# Mutating a minibinder against ribosomal protein uS8c

A leucine set among glycines marks a loop on the small ribosomal subunit protein uS8c, and both acidic and basic side chains lie nearby. An 80-residue helical minibinder is modelled against this site.

Target sequence: MVNDTIADMLTGIRNANLAKHKVARVKATKITRCLANVLKEEGLIQNFEEIENNLQNELLISLKYKGKKRQPIITALKRISKPGLRGYANHKELPRVLGGLGIAILSTSSGIMTDQTARHKGCGGEVLCYIW

Starting binder sequence: EDRYERKRLERAVEYLEELRRELRAIIRSGDRSARARRRVAALKREIRKTKGLILENLKKYLEDDPDDTEFARRVLRKLQ

A model of the two together, with the target as the first chain:
Amino acid sequence: MVNDTIADMLTGIRNANLAKHKVARVKATKITRCLANVLKEEGLIQNFEEIENNLQNELLISLKYKGKKRQPIITALKRISKPGLRGYANHKELPRVLGGLGIAILSTSSGIMTDQTARHKGCGGEVLCYIW
Amino acid sequence: EDRYERKRLERAVEYLEELRRELRAIIRSGDRSARARRRVAALKREIRKTKGLILENLKKYLEDDPDDTEFARRVLRKLQ
Repeated sequence: MVNDTIADMLTGIRNANLAKHKVARVKATKITRCLANVLKEEGLIQNFEEIENNLQNELLISLKYKGKKRQPIITALKRISKPGLRGYANHKELPRVLGGLGIAILSTSSGIMTDQTARHKGCGGEVLCYIW
Repeated sequence: EDRYERKRLERAVEYLEELRRELRAIIRSGDRSARARRRVAALKREIRKTKGLILENLKKYLEDDPDDTEFARRVLRKLQ
């Protein structure tokens, strides 16, 4: 198993969405809390809460579905930056996902934020993932 | 609930406007180089693609919120 907490979180959300589950359970770390908060602020998830678990706390992420078909709000999640293949972008080269219909999430010196927020603040950073 | 869908469409419209601003800037500059012509062609393709994506997703949005006609009209005006 690869020790990539971000990739694990994205996979957990993807699997829960495919199964039409109401919640996804992921490890609670500083980075996953930040990612969950961005997802909540963007409206991609309903909410999240942290729960106690023996050695490792977890986040319960309340997933969103839309329409009569109950399709997941989150269509896809793609891990971008990896060990040995880091994806950095300066503020002039910030990615656009599906012409703005999706988002990129970045790790910047000012915190974890979307490509839109990073563009507004004029900062770049490591591109963690794309979500659409 | 529809807040996310509005945000998606608004981001896409902002991108469309950015593409149009770049296209107008190249045309206004008078640059007729091969590089400029290639960039103009790429911008026109991306504009068409982005407009198509906005229309498709606006249609889906209205399936769920058929009464939000003011937002829909605003988006459609920007596609022109």

Every verdict on binding here comes from a prediction, and the structures too are computed rather than measured. Each mutant is compared with the parent, the best design so far, and its mutations carry forward only if it becomes the new parent.

## R11K

Binder R11, in helix 1, forms a salt bridge with target E42, hydrogen-bonds to the target backbone at G100 and L101, and rests against target G100 and Q116. What does R11K do to target engagement?

Prediction: Probably far weaker engagement. The mutant cannot be placed reliably on the target. Lysine keeps the charge, so the loss suggests that arginine's branched guanidinium group is needed to reach several partners at once.

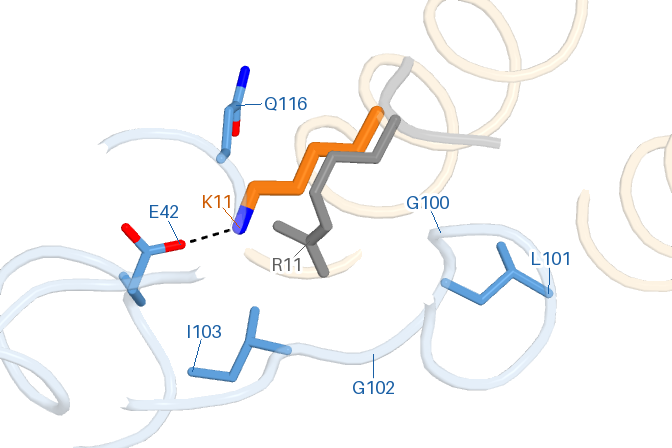
Binder mutation R11K, with the old side chain gray, the new one orange, and target residues including E42, G100, L101 and Q116 blue. Dashes in these pictures mark polar contacts in a single prediction; some don't hold up in repeat predictions, and the text doesn't count them.

## Y4V+K7R

In helix 1, binder Y4 lies against target G43, L44 and I73, while binder K7 pairs with target E42 and hydrogen-bonds to the backbone of target E41. What's Y4V+K7R likely to do to binding?

Prediction: Likely diminish it. No dependable binding mode emerges. Valine may be too small to cover the tyrosine's patch, though K7R could share the blame.

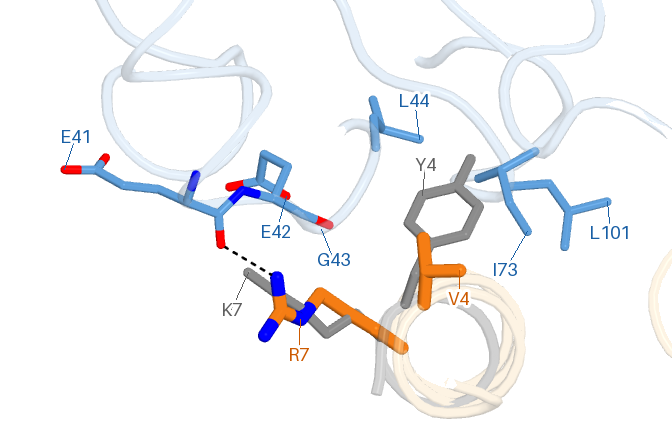
Binder Y4V+K7R beside target E41, E42, G43, L44 and I73.

## E5W

Binder E5, in helix 1, makes a salt bridge with target K66. Does the E5W mutant bind less well than the parent?

Prediction: Yes, it is expected to bind worse. Its position on the target is uncertain. Tryptophan offers the lysine no negative charge, which plausibly accounts for the decline.

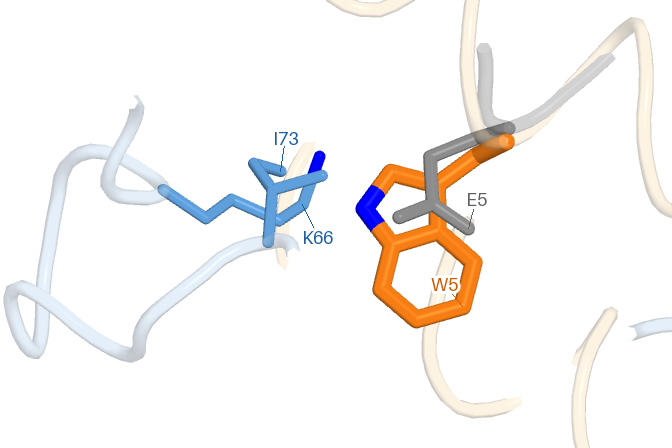
Binder E5W with target K66 and I73.

## L53V

Binder L53 reaches from helix 2 to touch target L101. Predict the consequence of L53V for target engagement.

Prediction: Probably weaker engagement. The modelled complex is too uncertain to show new contacts. Valine is shorter and less favorable in a helix, so it may fall short of the target loop or unsettle the binder.

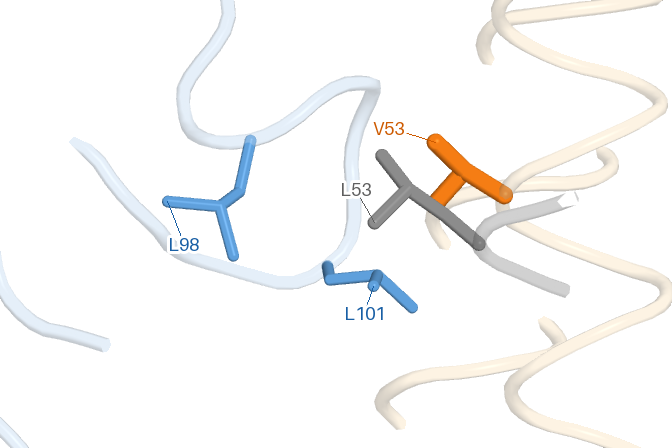
Binder L53V near target L98 and L101.

## E18W

Binder E18, further along helix 1, forms an ion pair with target R96. What's E18W likely to do to binding?

Prediction: Likely reduce it. The mutant has no well-defined placement. The simplest reading is that an aromatic ring cannot make up for the lost attraction to the arginine.

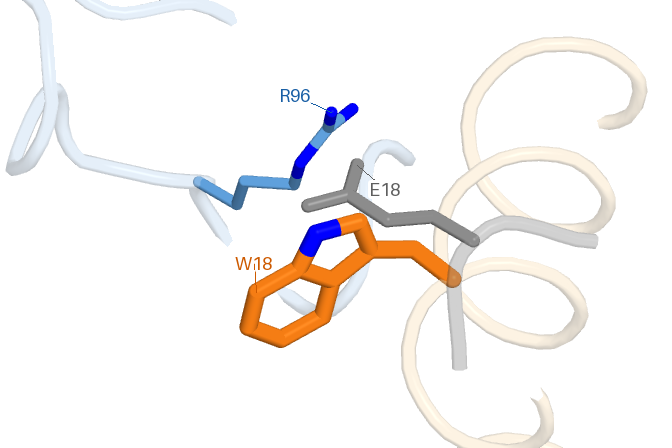
Binder E18W with target R96.

## R8K+L53E

Binder R8, in helix 1, leans on target L101 and hydrogen-bonds to its backbone, close to the like charge of target K66. Binder L53 touches the same leucine. Is the binder worse than the parent after R8K+L53E?

Prediction: Yes, its computed binding is far worse. No trustworthy arrangement appears. Lysine may lose the backbone bond, and glutamate would put a charge beside a hydrophobic side chain, but these effects cannot be separated.

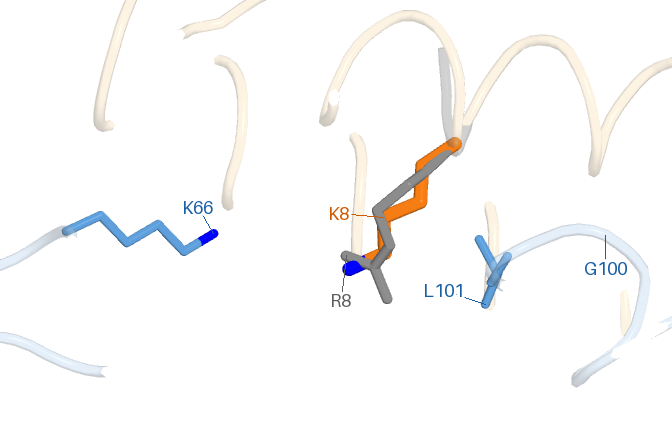
Binder R8K with target K66, G100 and L101.

## R11Y+Y15D

Binder R11 links target E42 to the glycine-rich loop. One turn along helix 1, binder Y15 lies against target R96 and G99. Predict the consequence of R11Y+Y15D for engagement.

Prediction: Probably much weaker engagement. The new contacts cannot be established. Given R11K, losing the arginine could be enough, although removing the ring at binder position 15 may add to the cost.

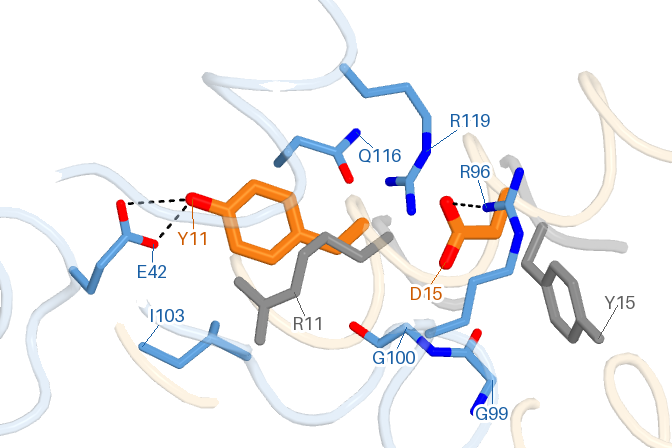
Binder R11Y+Y15D among target E42, R96, G99, G100 and Q116.

## E5L

Binder E5 pairs its carboxylate with target K66. What's E5L likely to do to binding?

Prediction: Likely weaken it. The bound geometry is unresolved. Leucine and tryptophan differ greatly in shape yet both fall behind here, which points to the missing charge as the cause.

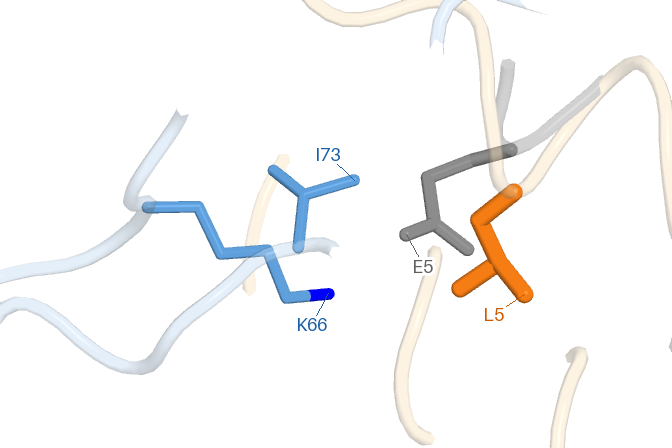
Binder E5L beside target K66 and I73.

## Y4W

Binder Y4 covers target G43, L44 and I73, a largely nonpolar patch. Does the Y4W mutant bind less well than the parent?

Prediction: No, it is expected to bind far better, and it becomes the parent. W4 keeps those neighbors and also reaches target E42, G102, I103 and W132, so the larger indole probably fills the patch more completely. Binder R3 now meets target G43, and binder R11 meets target I103. The gain comes despite lost hydrogen bonds from binder K7 and R11 to the target backbone at E41 and L101, respectively.

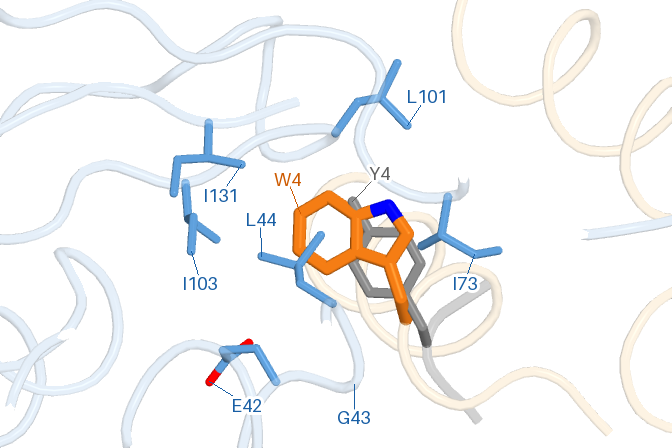
Binder Y4W amid target E42, G43, L44, I73 and I103.

## K7Y+E18W

Binder K7 lies along target E42 and forms a salt bridge with it, while binder E18 pairs with target R96. Predict the consequence of K7Y+E18W for engagement.

Prediction: Probably far weaker engagement. No convincing complex results. Neither aromatic residue can form a salt bridge. E18W alone costs less on the earlier parent, suggesting that K7Y adds harm, though the backgrounds differ.

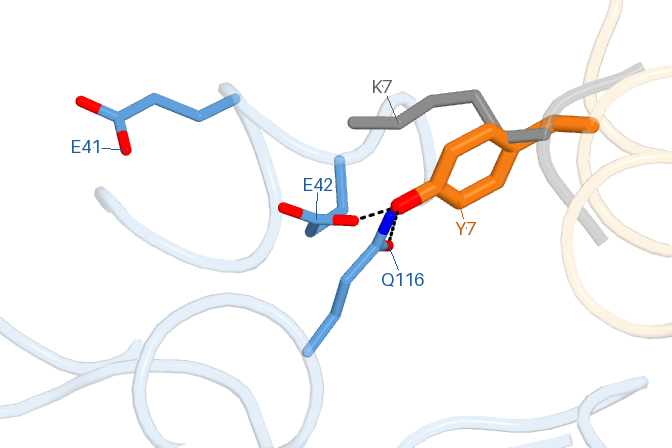
Binder K7Y with target E41, E42 and Q116.

## E14R

In the parent, binder E14 on helix 1 hydrogen-bonds to target Q116. What's E14R likely to do to binding?

Prediction: Likely little or nothing, so the parent stays. R14 also hydrogen-bonds to target Q116. A glutamine amide can both donate and accept, which may explain why either charge is tolerated.

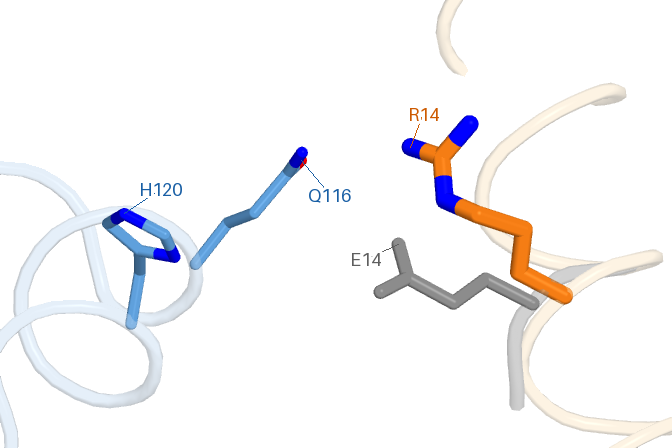
Binder E14R near target Q116 and H120.

## E18D

Binder E18 supplies the negative partner for target R96. Is the binder worse than the parent after E18D?

Prediction: No, its modelled binding is about the same, and E18 stays. D18 preserves the salt bridge. Taken with E18W, this suggests that charge matters more here than exact length.

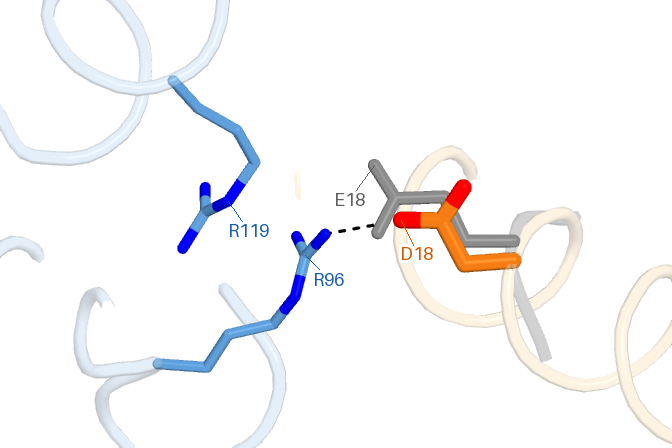
Binder E18D with target R96 and R119.

## T50V

Binder T50, in helix 2, has no consistent contact with the target. Predict the consequence of T50V for engagement.

Prediction: Probably no real change, and the mutation is not kept. V50 only grazes target G99, while binder R11 regains its hydrogen bond to the backbone of target L101. Position 50 seems too peripheral for this small swap to matter.

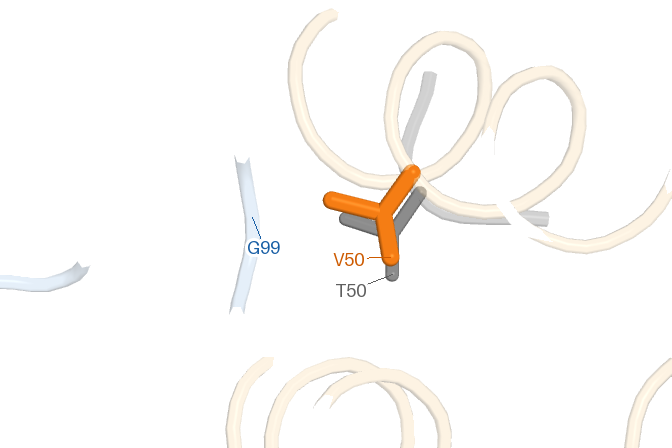
Binder T50V near target G99.

## D2Y

Binder D2, in the loop before helix 1, just brushes target K64 and I73. What's D2Y likely to do to binding?

Prediction: Likely nothing of note, leaving the parent unchanged. Y2 finds no lasting partner, so apparently little is lost or gained.

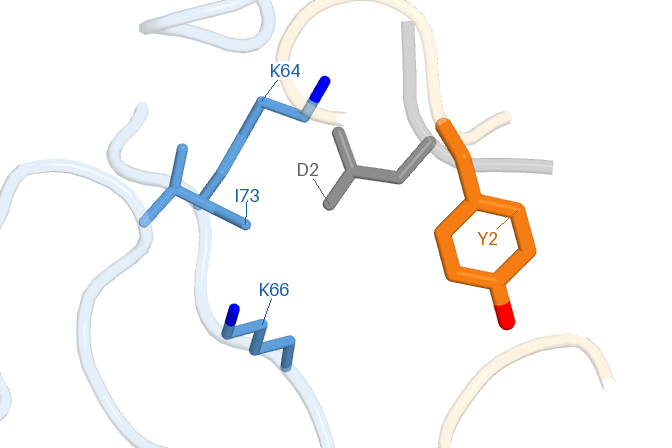
Binder D2Y with target K64, K66 and I73.

## E18R+D64G

Binder E18 pairs with target R96, and binder D64, in helix 2, makes glancing contact with target K66. Does the E18R+D64G mutant bind less well than the parent?

Prediction: Yes, it is expected to bind far worse. R18 puts a positive charge beside target R96, and G64 has no stable target contact. Repulsion fits the other results at position 18, but glycine may also loosen helix 2.

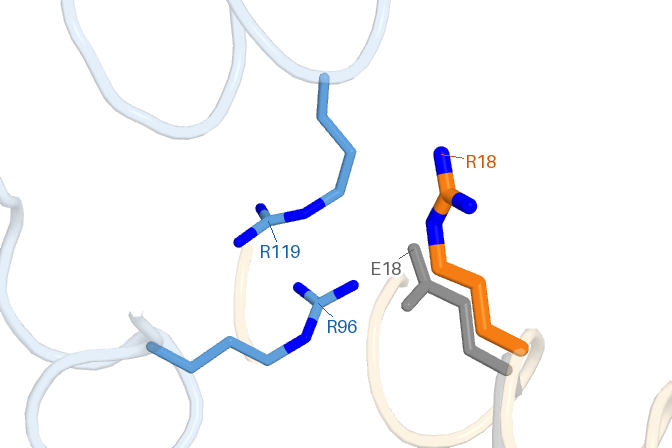
Binder E18R beside target R96 and R119.

## R3Y+E5L

In helix 1, binder R3 hydrogen-bonds to the backbone of target E41 and touches target G43. Binder E5 rests on target K66 in a salt bridge. Predict the consequence of R3Y+E5L for engagement.

Prediction: Probably much weaker engagement. Y3 settles against target E42 without the backbone bond, L5 has no regular partner, and binder W4 loses touch with target G43. E5L is already unfavorable on the earlier parent, and R3Y may compound the loss.

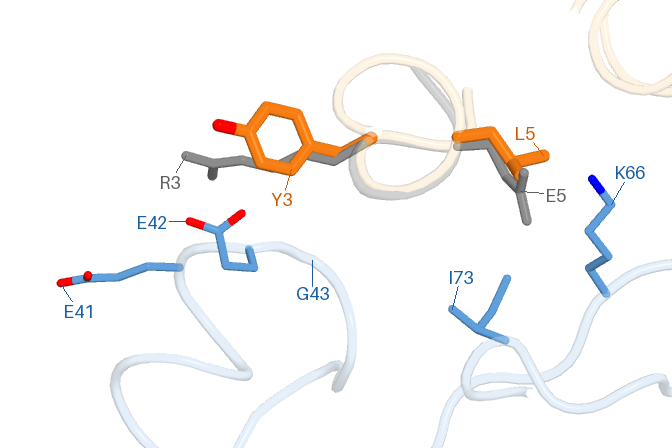
Binder R3Y+E5L among target E41, E42, G43 and K66.

## E1D

Binder E1, in the N-terminal loop, makes no persistent target contact. What's E1D likely to do to binding?

Prediction: Likely enhance it, and this mutant becomes the parent. D1 forms a salt bridge with target K64, and binder K7 recovers its bond to the backbone of target E41. Since the charge is unchanged, the shorter side chain presumably positions it better.

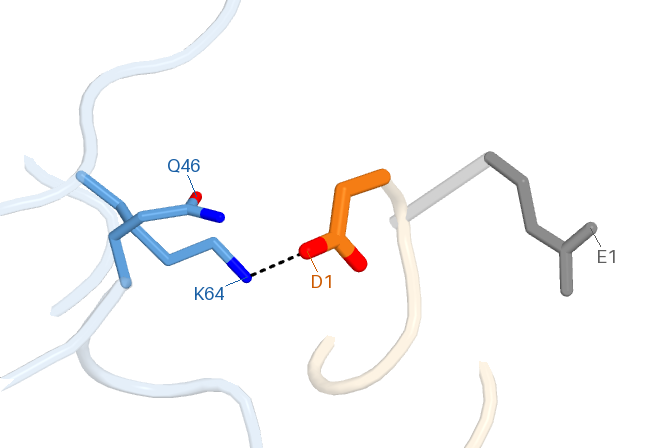
Binder E1D with target Q46 and K64.

## W4Y

Binder W4 spans target E42, G43, L44, I73, G102, I103 and W132. Is the binder worse than the parent after W4Y?

Prediction: Yes, its computed binding is far worse, so W4 stays. Y4 retains only target L44 and I73. Binder R3, K7 and R11 lose their packing against target G43, E42 and I103, respectively, although R11 regains its bond to the backbone of target L101. The reversal supports the idea that broad coverage by the indole outweighs that hydrogen bond.

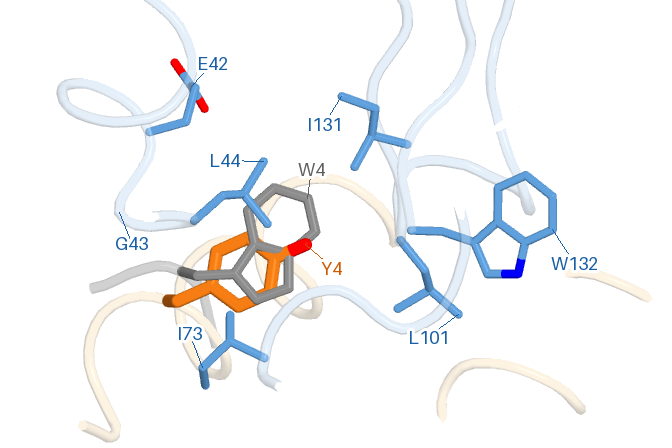
Binder W4Y amid target E42, G43, L44, I73 and W132.

## L9F+R45A

Binder L9, in helix 1, scarcely reaches target L101, and binder R45, in helix 2, has no settled target contact. Predict the consequence of L9F+R45A for engagement.

Prediction: Probably stronger engagement, and both mutations enter the parent. F9 lies against target L101, binder L53 shifts from that leucine to target L98, and binder D64 meets target G67. A45 still has no target partner. The ring's added packing is a plausible cause, but neither mutation is tested alone, and the contacts leave any effect of R45A unexplained.

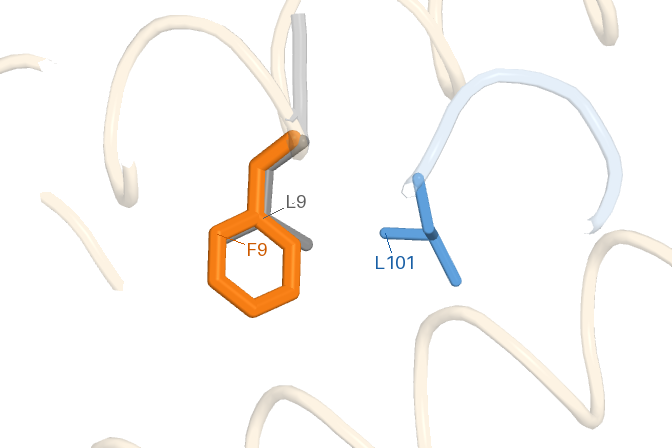
Binder L9F beside target L101.

## E1D+Y4W+L9F+R45A

The best design overall carries these four mutations and is predicted to bind far better than the start, with a confidently modelled interface.

Final binder sequence: DDRWERKRFERAVEYLEELRRELRAIIRSGDRSARARRRVAALKAEIRKTKGLILENLKKYLEDDPDDTEFARRVLRKLQ

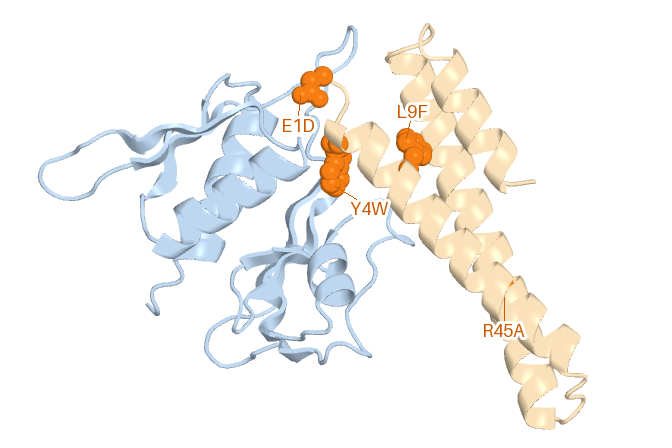
The whole final complex, with the target pale blue, the binder pale orange, and the side chains changed by E1D+Y4W+L9F+R45A as orange spheres.

## What this target wants from a binder

The predictions favor a helix anchored by tryptophan at binder position 4, covering the patch around target L44, I73, I103 and W132, and arginine at position 11, joining target E42 to the glycine-rich loop. Around target L98 and L101 they appear to favor sizeable hydrophobic side chains, as with binder F9 and L53. Binder R3, K7, R8 and Y15 add contacts, though evidence for them, as for F9, comes only from paired mutations.

The predictions also favor acids opposite the target's bases: aspartate at binder position 1 for K64, glutamate at 5 for K66, and either acid at 18 for R96. Binder positions 2, 14 and 50 tolerate the changes tried. The modelled outcomes argue against replacing the acids at 5 and 18 with hydrophobic or positive residues, shrinking positions 4 or 53, and treating lysine as a substitute for R11.